How can one small protein cover a surface where oily and aromatic side chains sit among charged arginines, polar groups and exposed loop backbone? That is the problem posed by this site on the CheB-type methylesterase domain of the protein-glutamate methylesterase/protein-glutamine glutaminase of the group 2 operon from Cereibacter sphaeroides.

The target sequence is: PGASEDWIHALGASTGGVQALSRILPFFPAQSPGLLVVQHMPEGFTAAFARRLDALCRMRVREAADGDLVLPGLVLIAPGGLRHMEIERAGGVCRVRLVAGAPVSYSRPSVDRMFLSLAAAAGPRVSAALLTGMGRDGAAGLLAIRRAGGRTFAQDEGSSAVFGMPLAARDLRAAEEILTLDDIPARMMLAAAAD

The starting design, a 75-residue minibinder, is: PFGIEFPDDMDDAEIEDALLHFVYAAADWQEVGREFGVTDEEFAEMAREMADRLAEAAGISEEELERRIEEIRRR

Folding the sequences together gives this model.
């Protein structure tokens, strides 16, 4: 209730992420805290992915636009292309900012850019998980969230298509818990409720 | 294509890392592309264009790039 108004969930994924996100996003009830997603994916493809997820989920799912509010019941998918999705806190609310910038690990959007911005904007009221993917994107940002007082999780090896990004998070000690994919939504929701 | 950029003057480790990233990512993107009408043939053209850009940035021939891709796929 009160936690869902201020709380933000965030997920980052790459290789295997289409399947991982399709599997776990439907677990979140319709009135869950606003949820942000970076999936490494090209321009145009992210809009289609958002429509697919919207059909599967109890929460509304849309591709993010610049200036969008982070709201309970809404999942925002970072658009592919030449920009990163960051979250800015201004006037007591959190909004999406789509910001031009260099690729991180060859990619825009970057999970690290989203997670670092969340650490600054909403730190202690964030649950974030880093899921299956090649490379290291998201690991440093997840650590920043943990250090800011947020709750952090990473997908385990057994459930990952590619245990790269979650492995990087483990090596940095960025994740409080390493969990099988199916356990991640419940743990994220429990963190928000305990507030 | 795909909104991806490669640094200039990549060393062998960087080339390998970039190739691994794309070989693994392509299947995810192809699955989603099918949902909005990208044919497998259209996807293959996009993938070839991206491979050409990687070869150019890496300073290697198309033949060498193909060899490295096939090596990764056999893993």
């Amino acid at each position: 209730p009160g936690a869902s108004e201020d709380w933000i969930h965030a997920l980052g994924a790459s290789t295997g992420g289409v399947q991982a996100l399709s599997r776990i996003l439907p677990f979140f009830p319709a009135q869950s805290p606003g949820l942000l997603v970076v999936q490494h994916m090209p321009e145009g493809f992210t809009a289609a992915f958002a429509r697919r997820l919207d059909a599967l989920c109890r929460m509304r799912v849309r591709e993010a636009a610049d200036g969008d509010l982070v709201l309970p019941g809404l999942v925002l998918i970072a658009p592919g292309g030449l920009r990163h999705m960051e979250i800015e806190r201004a006037g007591g609310v959190c909004r999406v900012r789509l910001v031009a910038g260099a690729p991180v690990s060859y990619s825009r959007p970057s999970v690290d850019r989203m997670f670092l911005s969340l650490a600054a904007a909403a730190g202690p009221r964030v649950s974030a998980a880093l899921l299956t993917g090649m490379g290291r994107d998201g690991a440093a940002g997840l650590l920043a969230i943990r250090r800011a007082g947020g709750r952090t999780f990473a997908q385990d090896e057994g459930s990952s298509a590619v245990f790269g990004m979650p492995l990087a998070a483990r090596d940095l000690r960025a994740a409080e818990e390493i969990l099988t994919l199916d356990d991640i939504p419940a743990r994220m929701m429990l963190a928000a409720a305990a507030d | 294509p795909f909104g991806i950029e490669f640094p200039d003057d990549m060393d062998d480790a960087e080339i390998e890392d970039a190739l691994l990233h794309f070989v693994y990512a392509a299947a995810d993107w192809q699955e989603v592309g099918r949902e909005f009408g990208v044919t497998d043939e259209e996807f293959a053209e996009m993938a070839r264009e991206m491979a050409d850009r990687l070869a150019e940035a890496a300073g290697i021939s198309e033949e060498e790039l193909e060899r490295r891709i096939e090596e990764i796929r056999r893993r």

All structures here are predicted, and every outcome comes from scoring their interfaces rather than from measurement. Each variant is made from the template, meaning the best design so far, and compared with it. Mutations always refer to the binder.

## E5R and M10N

What happens when E5R reverses a charge and M10N makes another loop residue polar? Binder E5 lies against target P103 and forms a salt bridge with target R108, while binder M10 only grazes target Y106.

The variant scores far below the starting design and is set aside. No reliable pose emerges, but an arginine in place of the acid could plausibly repel target R108.

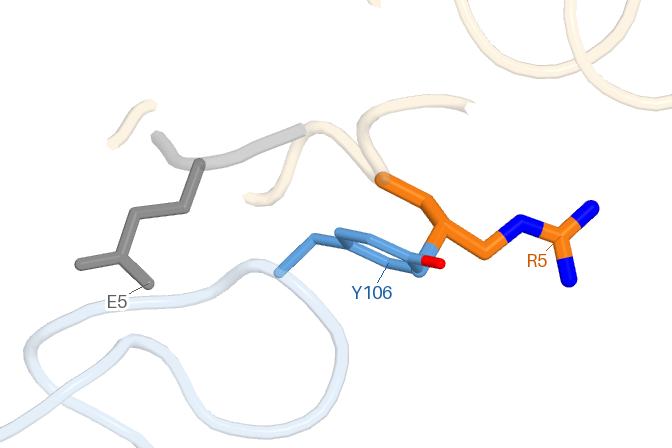
E5R near target Y106, with the old binder laid onto the new pose, the old side chain gray, the new one orange and the target blue. The close-ups each come from a single predicted structure, whose polar contacts are dashed; the description keeps to bonds found in a majority of the models.

## Y24E and W29Y

How does the first helix respond to Y24E and W29Y? Binder Y24 touches target T15, M134 and V162. Binder W29 rests on target M41, P42 and F45 and hydrogen-bonds to the backbone of target H40.

Predicted affinity is lower, so the template stays. The binder cannot be placed with confidence. Removing one ring and shrinking another probably sacrifices nonpolar contact.

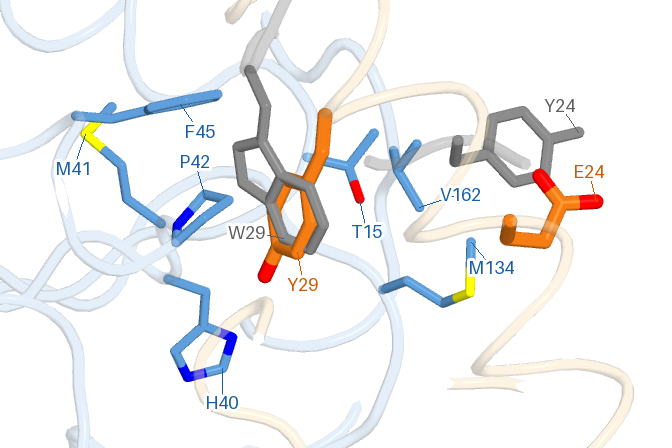
W29Y and Y24E with target T15, H40, M41, P42, F45, M134 and V162.

## W29K and G33Q

What if W29K puts lysine where the indole meets target M41, P42 and F45, and G33Q enlarges a glycine that skims target F45?

This pair underperforms by a wide margin in silico and is dropped. Its pose is uncertain, though a charged amine seems a poor match for that oily patch, and the glutamine may add crowding.

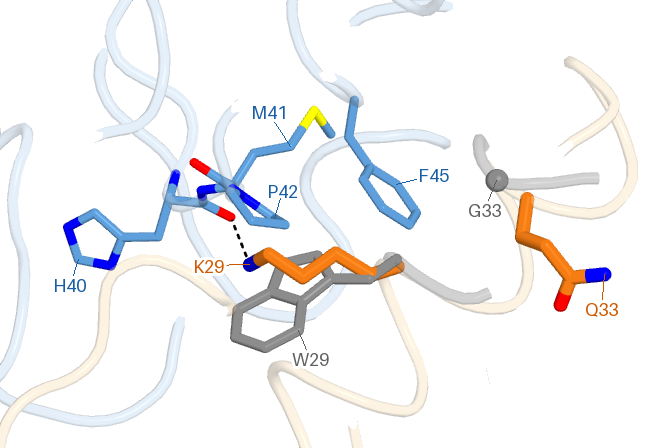
W29K and G33Q beside target H40, M41, P42 and F45.

## D28I and F36N

Can two helix positions trade polarity, through D28I and F36N? Binder D28 hydrogen-bonds to the backbone of target G16 and touches target V18. Binder F36 covers target G44, F45 and A48.

The variant is far inferior by the score, and the template stands. There is no dependable pose to inspect, but asparagine would offer much less hydrophobic surface than the phenyl ring.

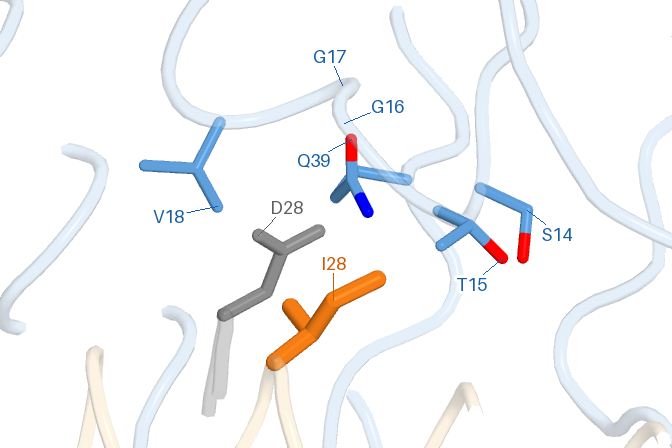
D28I among target S14, T15, G16, G17, V18 and Q39.

## V32T and M50Q

What comes of the polar substitutions V32T and M50Q? Binder V32 sits against target V18, M41, F45, A48 and F49, whereas binder M50, in the second helix, has no stable target contact.

Predicted affinity is much higher, and this variant becomes the template. Binder T32 keeps target V18 and hydrogen-bonds to target Q19, while binder Q50 remains off the interface. Other contacts shift: binder H21 gains target M134, and binder D28 leaves target G16 and V18 for T15. Threonine keeps valine's compact, branched shape, and the pair may let the helix settle differently, but neither mutation can be credited alone.

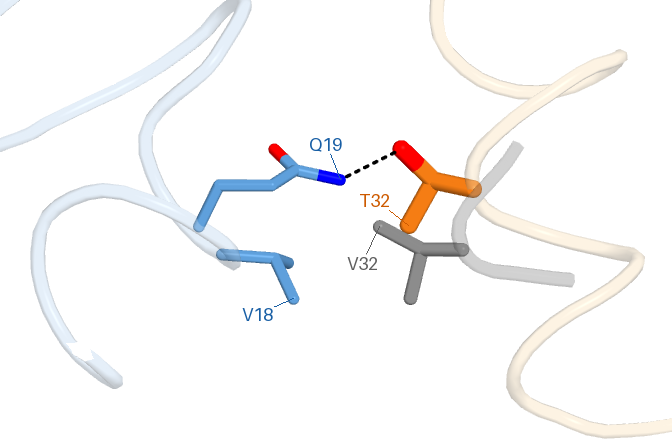
V32T with target V18 and Q19, the old binder overlaid on the new pose.

## G3Q, E14Y and D17V

How do G3Q, E14Y and D17V fare around target Y106? Binder G3, in the N-terminal loop, lightly brushes target M41, P42 and Y106 through R108. On the first helix, binder E14 grazes target Y106, and binder D17 both contacts and hydrogen-bonds to it.

The trio scores far below the template and is discarded, with no trustworthy pose. Valine cannot supply the aspartate's hydrogen bond, and glutamine may not fit where glycine does.

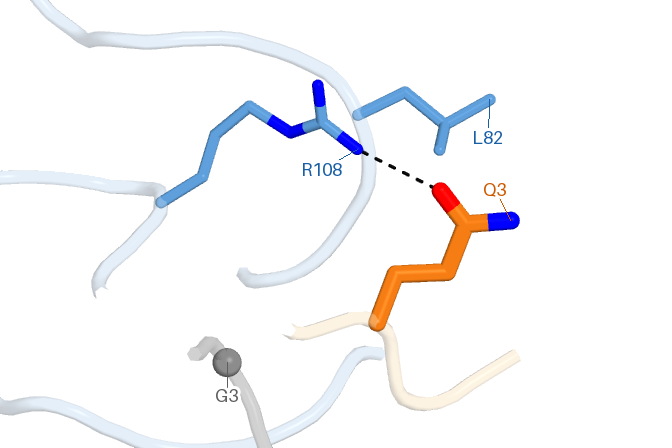
G3Q near target L82 and R108, the old binder overlaid on the new pose.

## H21W and T32Q

What do the larger side chains of H21W and T32Q bring to the first helix? Binder H21 touches target Y106 and M134, and binder T32 engages target V18 and Q19.

The variant underperforms in silico and is not kept. Binder W21 adds target S107, while binder Q32 reaches target F45 but lacks the bond to Q19. Binder W29 loses target F45, suggesting that the added bulk disturbs existing packing.

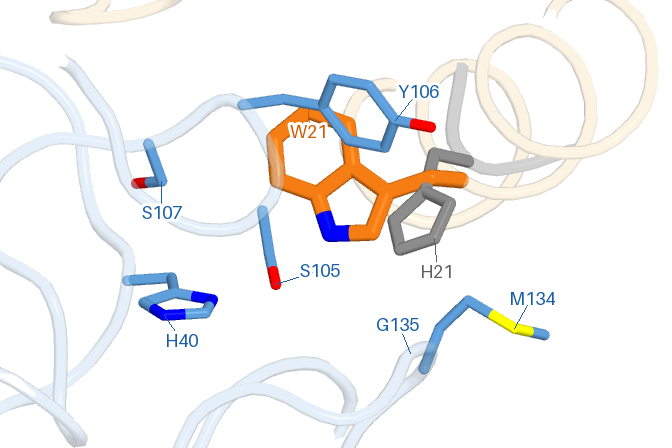
H21W with target H40, S105, Y106, S107, M134 and G135.

## A18I, W29M and E35Q

What follows from combining A18I, W29M and E35Q in the first helix? Binder A18 touches target Y106, and binder W29 spans target M41, P42 and F45. Binder E35 has a hydrogen bond to target Q19 and a salt bridge to target R52.

Predicted affinity is much lower, leaving the template in place. Binder I18 still meets target Y106, but binder M29 misses target M41, and binder Q35 has only a backbone hydrogen bond to target R52. Reduced coverage and the lost charge pair probably both contribute.

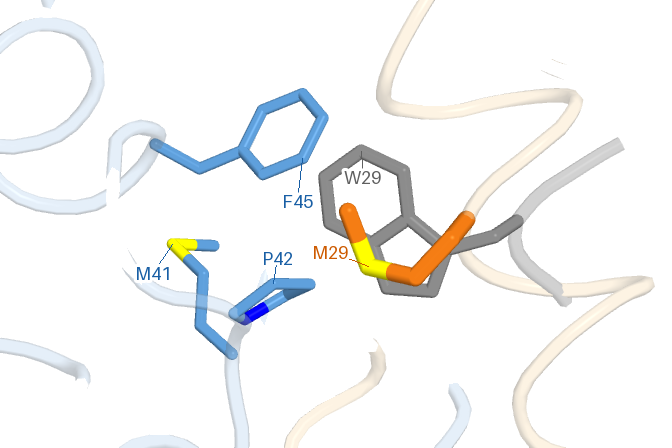
W29M against target M41, P42 and F45.

## E5V and E66A

What is the effect of removing two acids with E5V and E66A? Binder E5 touches target P103, shares a backbone hydrogen bond with target Y106 and pairs with target R108. Binder E66, in the third helix, makes no lasting target contact.

The result is inferior by the score and is left behind. Binder V5 preserves the packing and the backbone bond, which makes the missing salt bridge the likeliest cause.

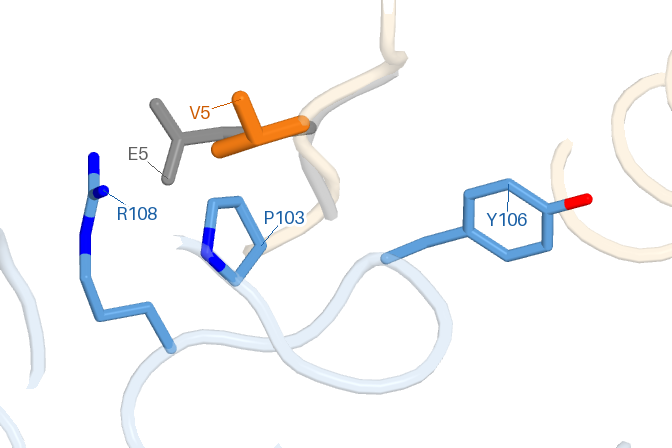
E5V with target P103, Y106 and R108.

## I4V and W29F

How do the conservative mutations I4V and W29F compare with the template? Binder I4, in the loop, scarcely reaches target Y106, and binder W29 lies across target M41, P42 and F45.

They score far below it and are not carried forward. Binder V4 now rests on target Y106, but binder F29 lacks target M41, and the bond from binder T32 to target Q19 disappears. A smaller aromatic ring may be unable to fill the indole's place.

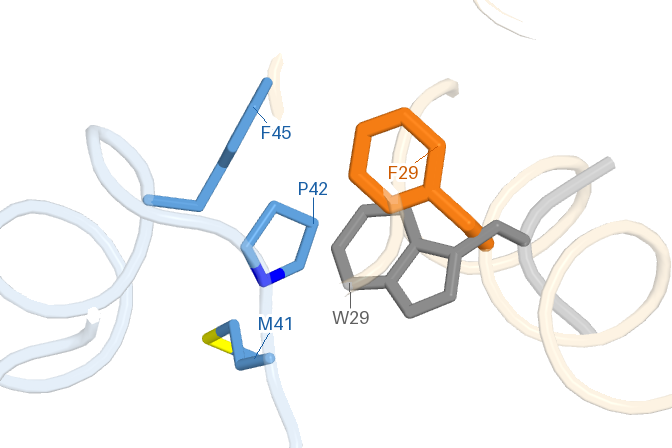
W29F beside target M41, P42 and F45.

## Y24F and E35W

What if Y24F removes a hydroxyl and E35W exchanges an acid for an indole? Binder Y24 contacts target M134 and V162, while binder E35 bonds to target Q19 and R52.

Predicted affinity is lower, and the template is unchanged. Binder F24 keeps both partners. Binder W35 lies against target V18, F49 and R52, with a backbone hydrogen bond to the arginine. That packing apparently fails to repay the lost salt bridge and hydrogen bonds to target Q19.

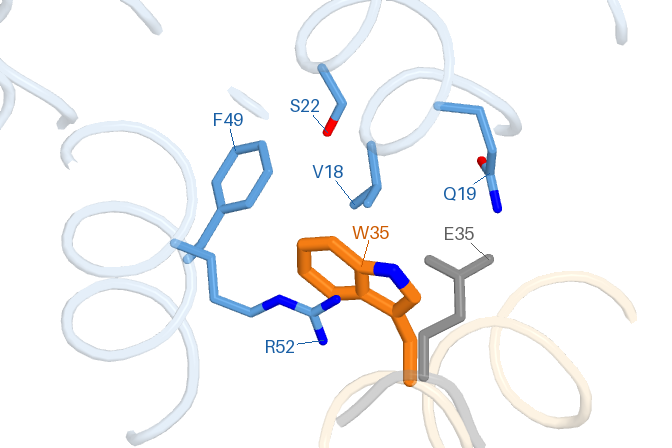
E35W among target V18, Q19, S22, F49 and R52.

## I4L and D9G

Where do the loop mutations I4L and D9G lead? Binder I4 has only glancing contact with target Y106, and binder D9 has no consistent partner on the target.

The variant outperforms the template in silico and replaces it. Binder L4 merely brushes target Y106 and S107, and binder G9 stays clear, so the contacts do not explain the gain.

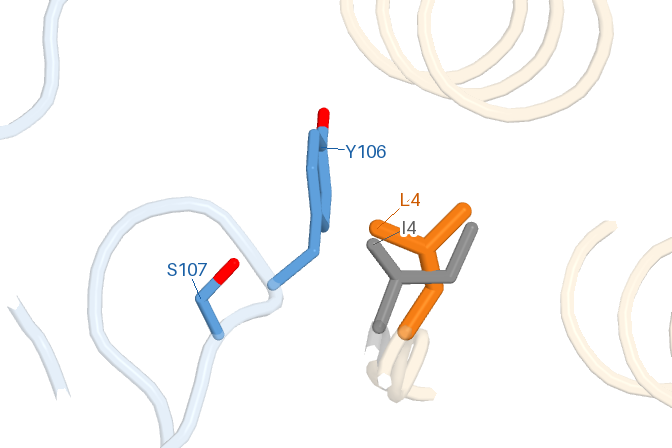
I4L near target Y106 and S107.

## D28S and F36W

What happens when D28S shortens one side chain and F36W enlarges another? Binder D28 touches target T15, and binder F36 now nestles among target V18, M41, F45, A48, F49 and R52.

The pair is far inferior by the score and is dropped. Binder W36 keeps those neighbours except target V18, and binder S28 only skims target T15 and G16. Binder E35 loses its salt bridge and binder T32 its hydrogen bond, perhaps because the larger ring displaces the helix.

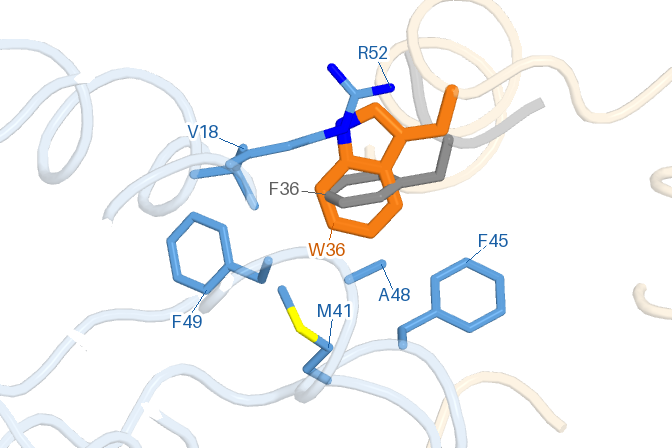
F36W with target V18, M41, F45, A48, F49 and R52.

## D8E, A44R and I69V

What do D8E in the loop, A44R in the second helix and I69V in the third do together? None of the original residues touches the target steadily.

The variant scores slightly above the template and takes its place. The new residues also lack steady target contacts, so the interface offers no explanation for this small gain.

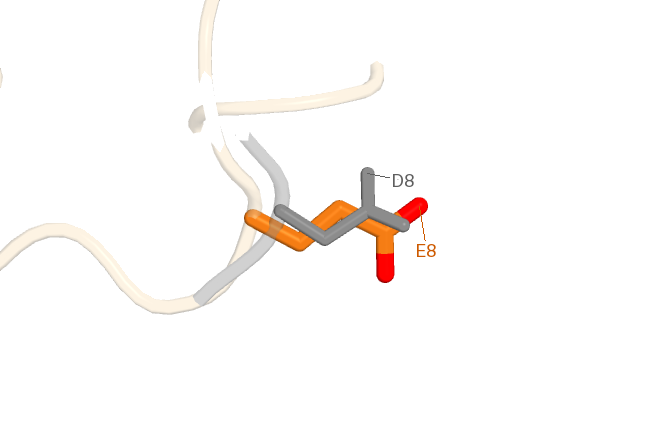
D8E, with no target residue close enough to be drawn.

## E5D, L20E and T32V

How does the design respond to E5D, L20E and the reversion T32V? Binder E5 engages target P103, Y106 and R108. In the first helix, binder L20 touches target M134, and binder T32 meets target V18 and Q19.

Predicted affinity is about the same, and the template is retained. Binder D5 keeps the glutamate's interactions, salt bridge included, and binder E20 still reaches target M134. Binder V32 touches target V18 without bonding to Q19. That hydrogen bond therefore seems dispensable here, unless the other mutations compensate.

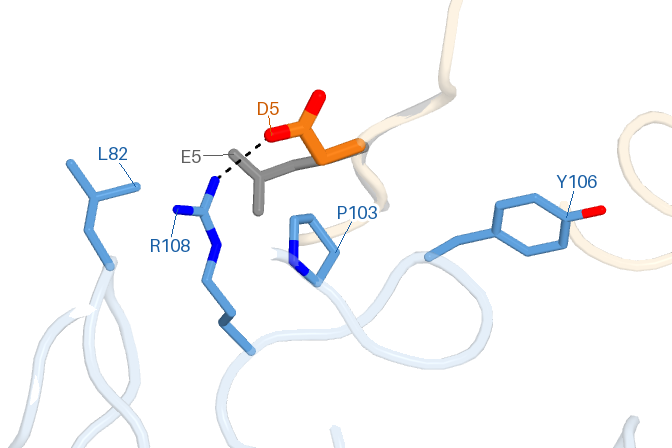
E5D with target L82, P103, Y106 and R108.

## D28L and W29L

What about neighbouring leucines, from D28L and W29L? Binder D28 sits on target T15, and binder W29 on target M41, P42 and F45.

This variant underperforms heavily in silico and is set aside. Binder L28 touches target H40, binder L29 retains only target F45, and binder T32 loses target V18 and Q19. Leucine probably covers too little of the surface under the tryptophan.

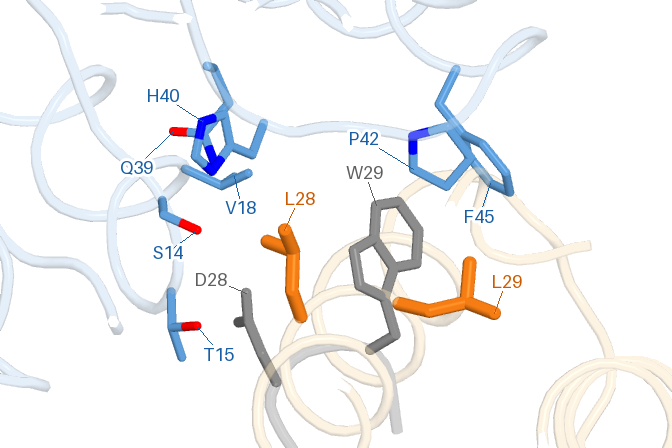
D28L and W29L near target S14, T15, V18, Q39, H40, P42 and F45.

## F2I and F36W

How does F36W behave alongside the loop mutation F2I? Binder F2 just grazes target M41 and P42, while binder F36 occupies the patch around target F45, A48 and F49.

The variant scores below the template and is not adopted. Binder I2 skims target P42, binder W36 loses target A48, and binder E35 gives up its hydrogen bond to target Q19 and its salt bridge to R52. Both F36W variants lose that bridge, which suggests that the indole disturbs its neighbour.

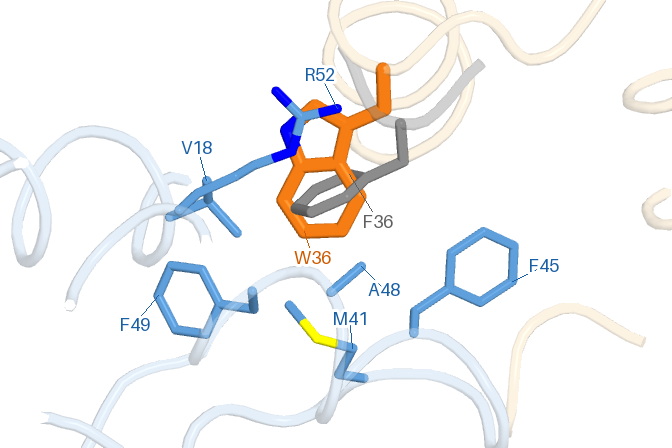
F36W among target V18, M41, F45, A48, F49 and R52.

## P7L and Y24M

What results when P7L and Y24M replace rings with open chains? Binder P7, in the loop, leans on target Y106, and binder Y24 on target M134 and V162.

Predicted affinity is far lower, so the template holds. With no reliable pose, the cause is uncertain. Losing proline may loosen the loop, and methionine lacks tyrosine's flat face.

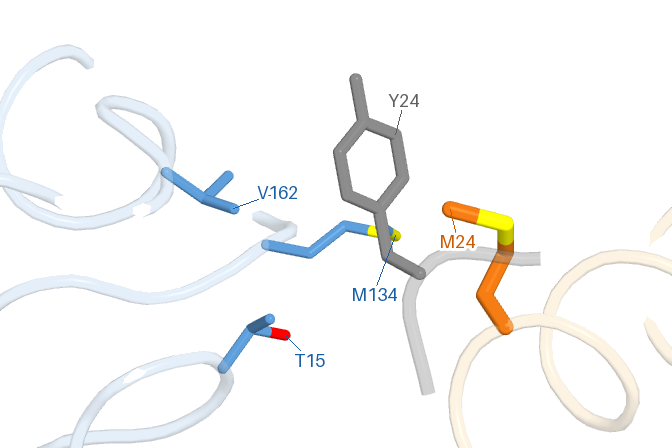
Y24M with target T15, M134 and V162.

## What does this target want from a binder?

The best design overall carries I4L, D8E, D9G, V32T, A44R, M50Q and I69V. It scores far above the start and has a confidently predicted interface.

Its sequence is: PFGLEFPEGMDDAEIEDALLHFVYAAADWQETGREFGVTDEEFREMAREQADRLAEAAGISEEELERRVEEIRRR

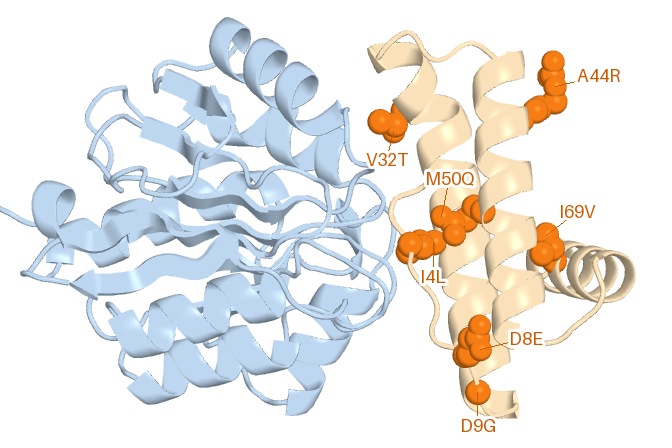
The whole final complex, with the target pale blue, the binder pale orange and side chains that differ from the start as orange spheres.

Because every variant combines mutations, the preferences at single positions are inferences. The predictions favor an aromatic core on the binder's first helix: tryptophan at 29 across target M41, P42 and F45, and phenylalanine at 36 in the adjoining hydrophobic patch. Every variant that replaces either scores lower. An aromatic ring at binder position 24, tyrosine in the best design, appears to suit target M134 and V162.

Around that core, the predictions favor acids facing the target's arginines, with glutamate or aspartate at binder position 5 for target R108 and glutamate at binder position 35 for target R52. Binder position 32 suits a small branched residue. Threonine there belongs to the largest gain, although valine is tolerated in one later combination. Target Y106 is held by binder F6, P7, A18 and H21, with hydrogen bonds from binder D17 and the backbone of binder E5.

The changes to avoid, by these predictions, are shrinking binder W29, enlarging binder positions 32 or 36, stripping the ring from 24 or 36, and giving up either salt bridge, even in exchange for more packing.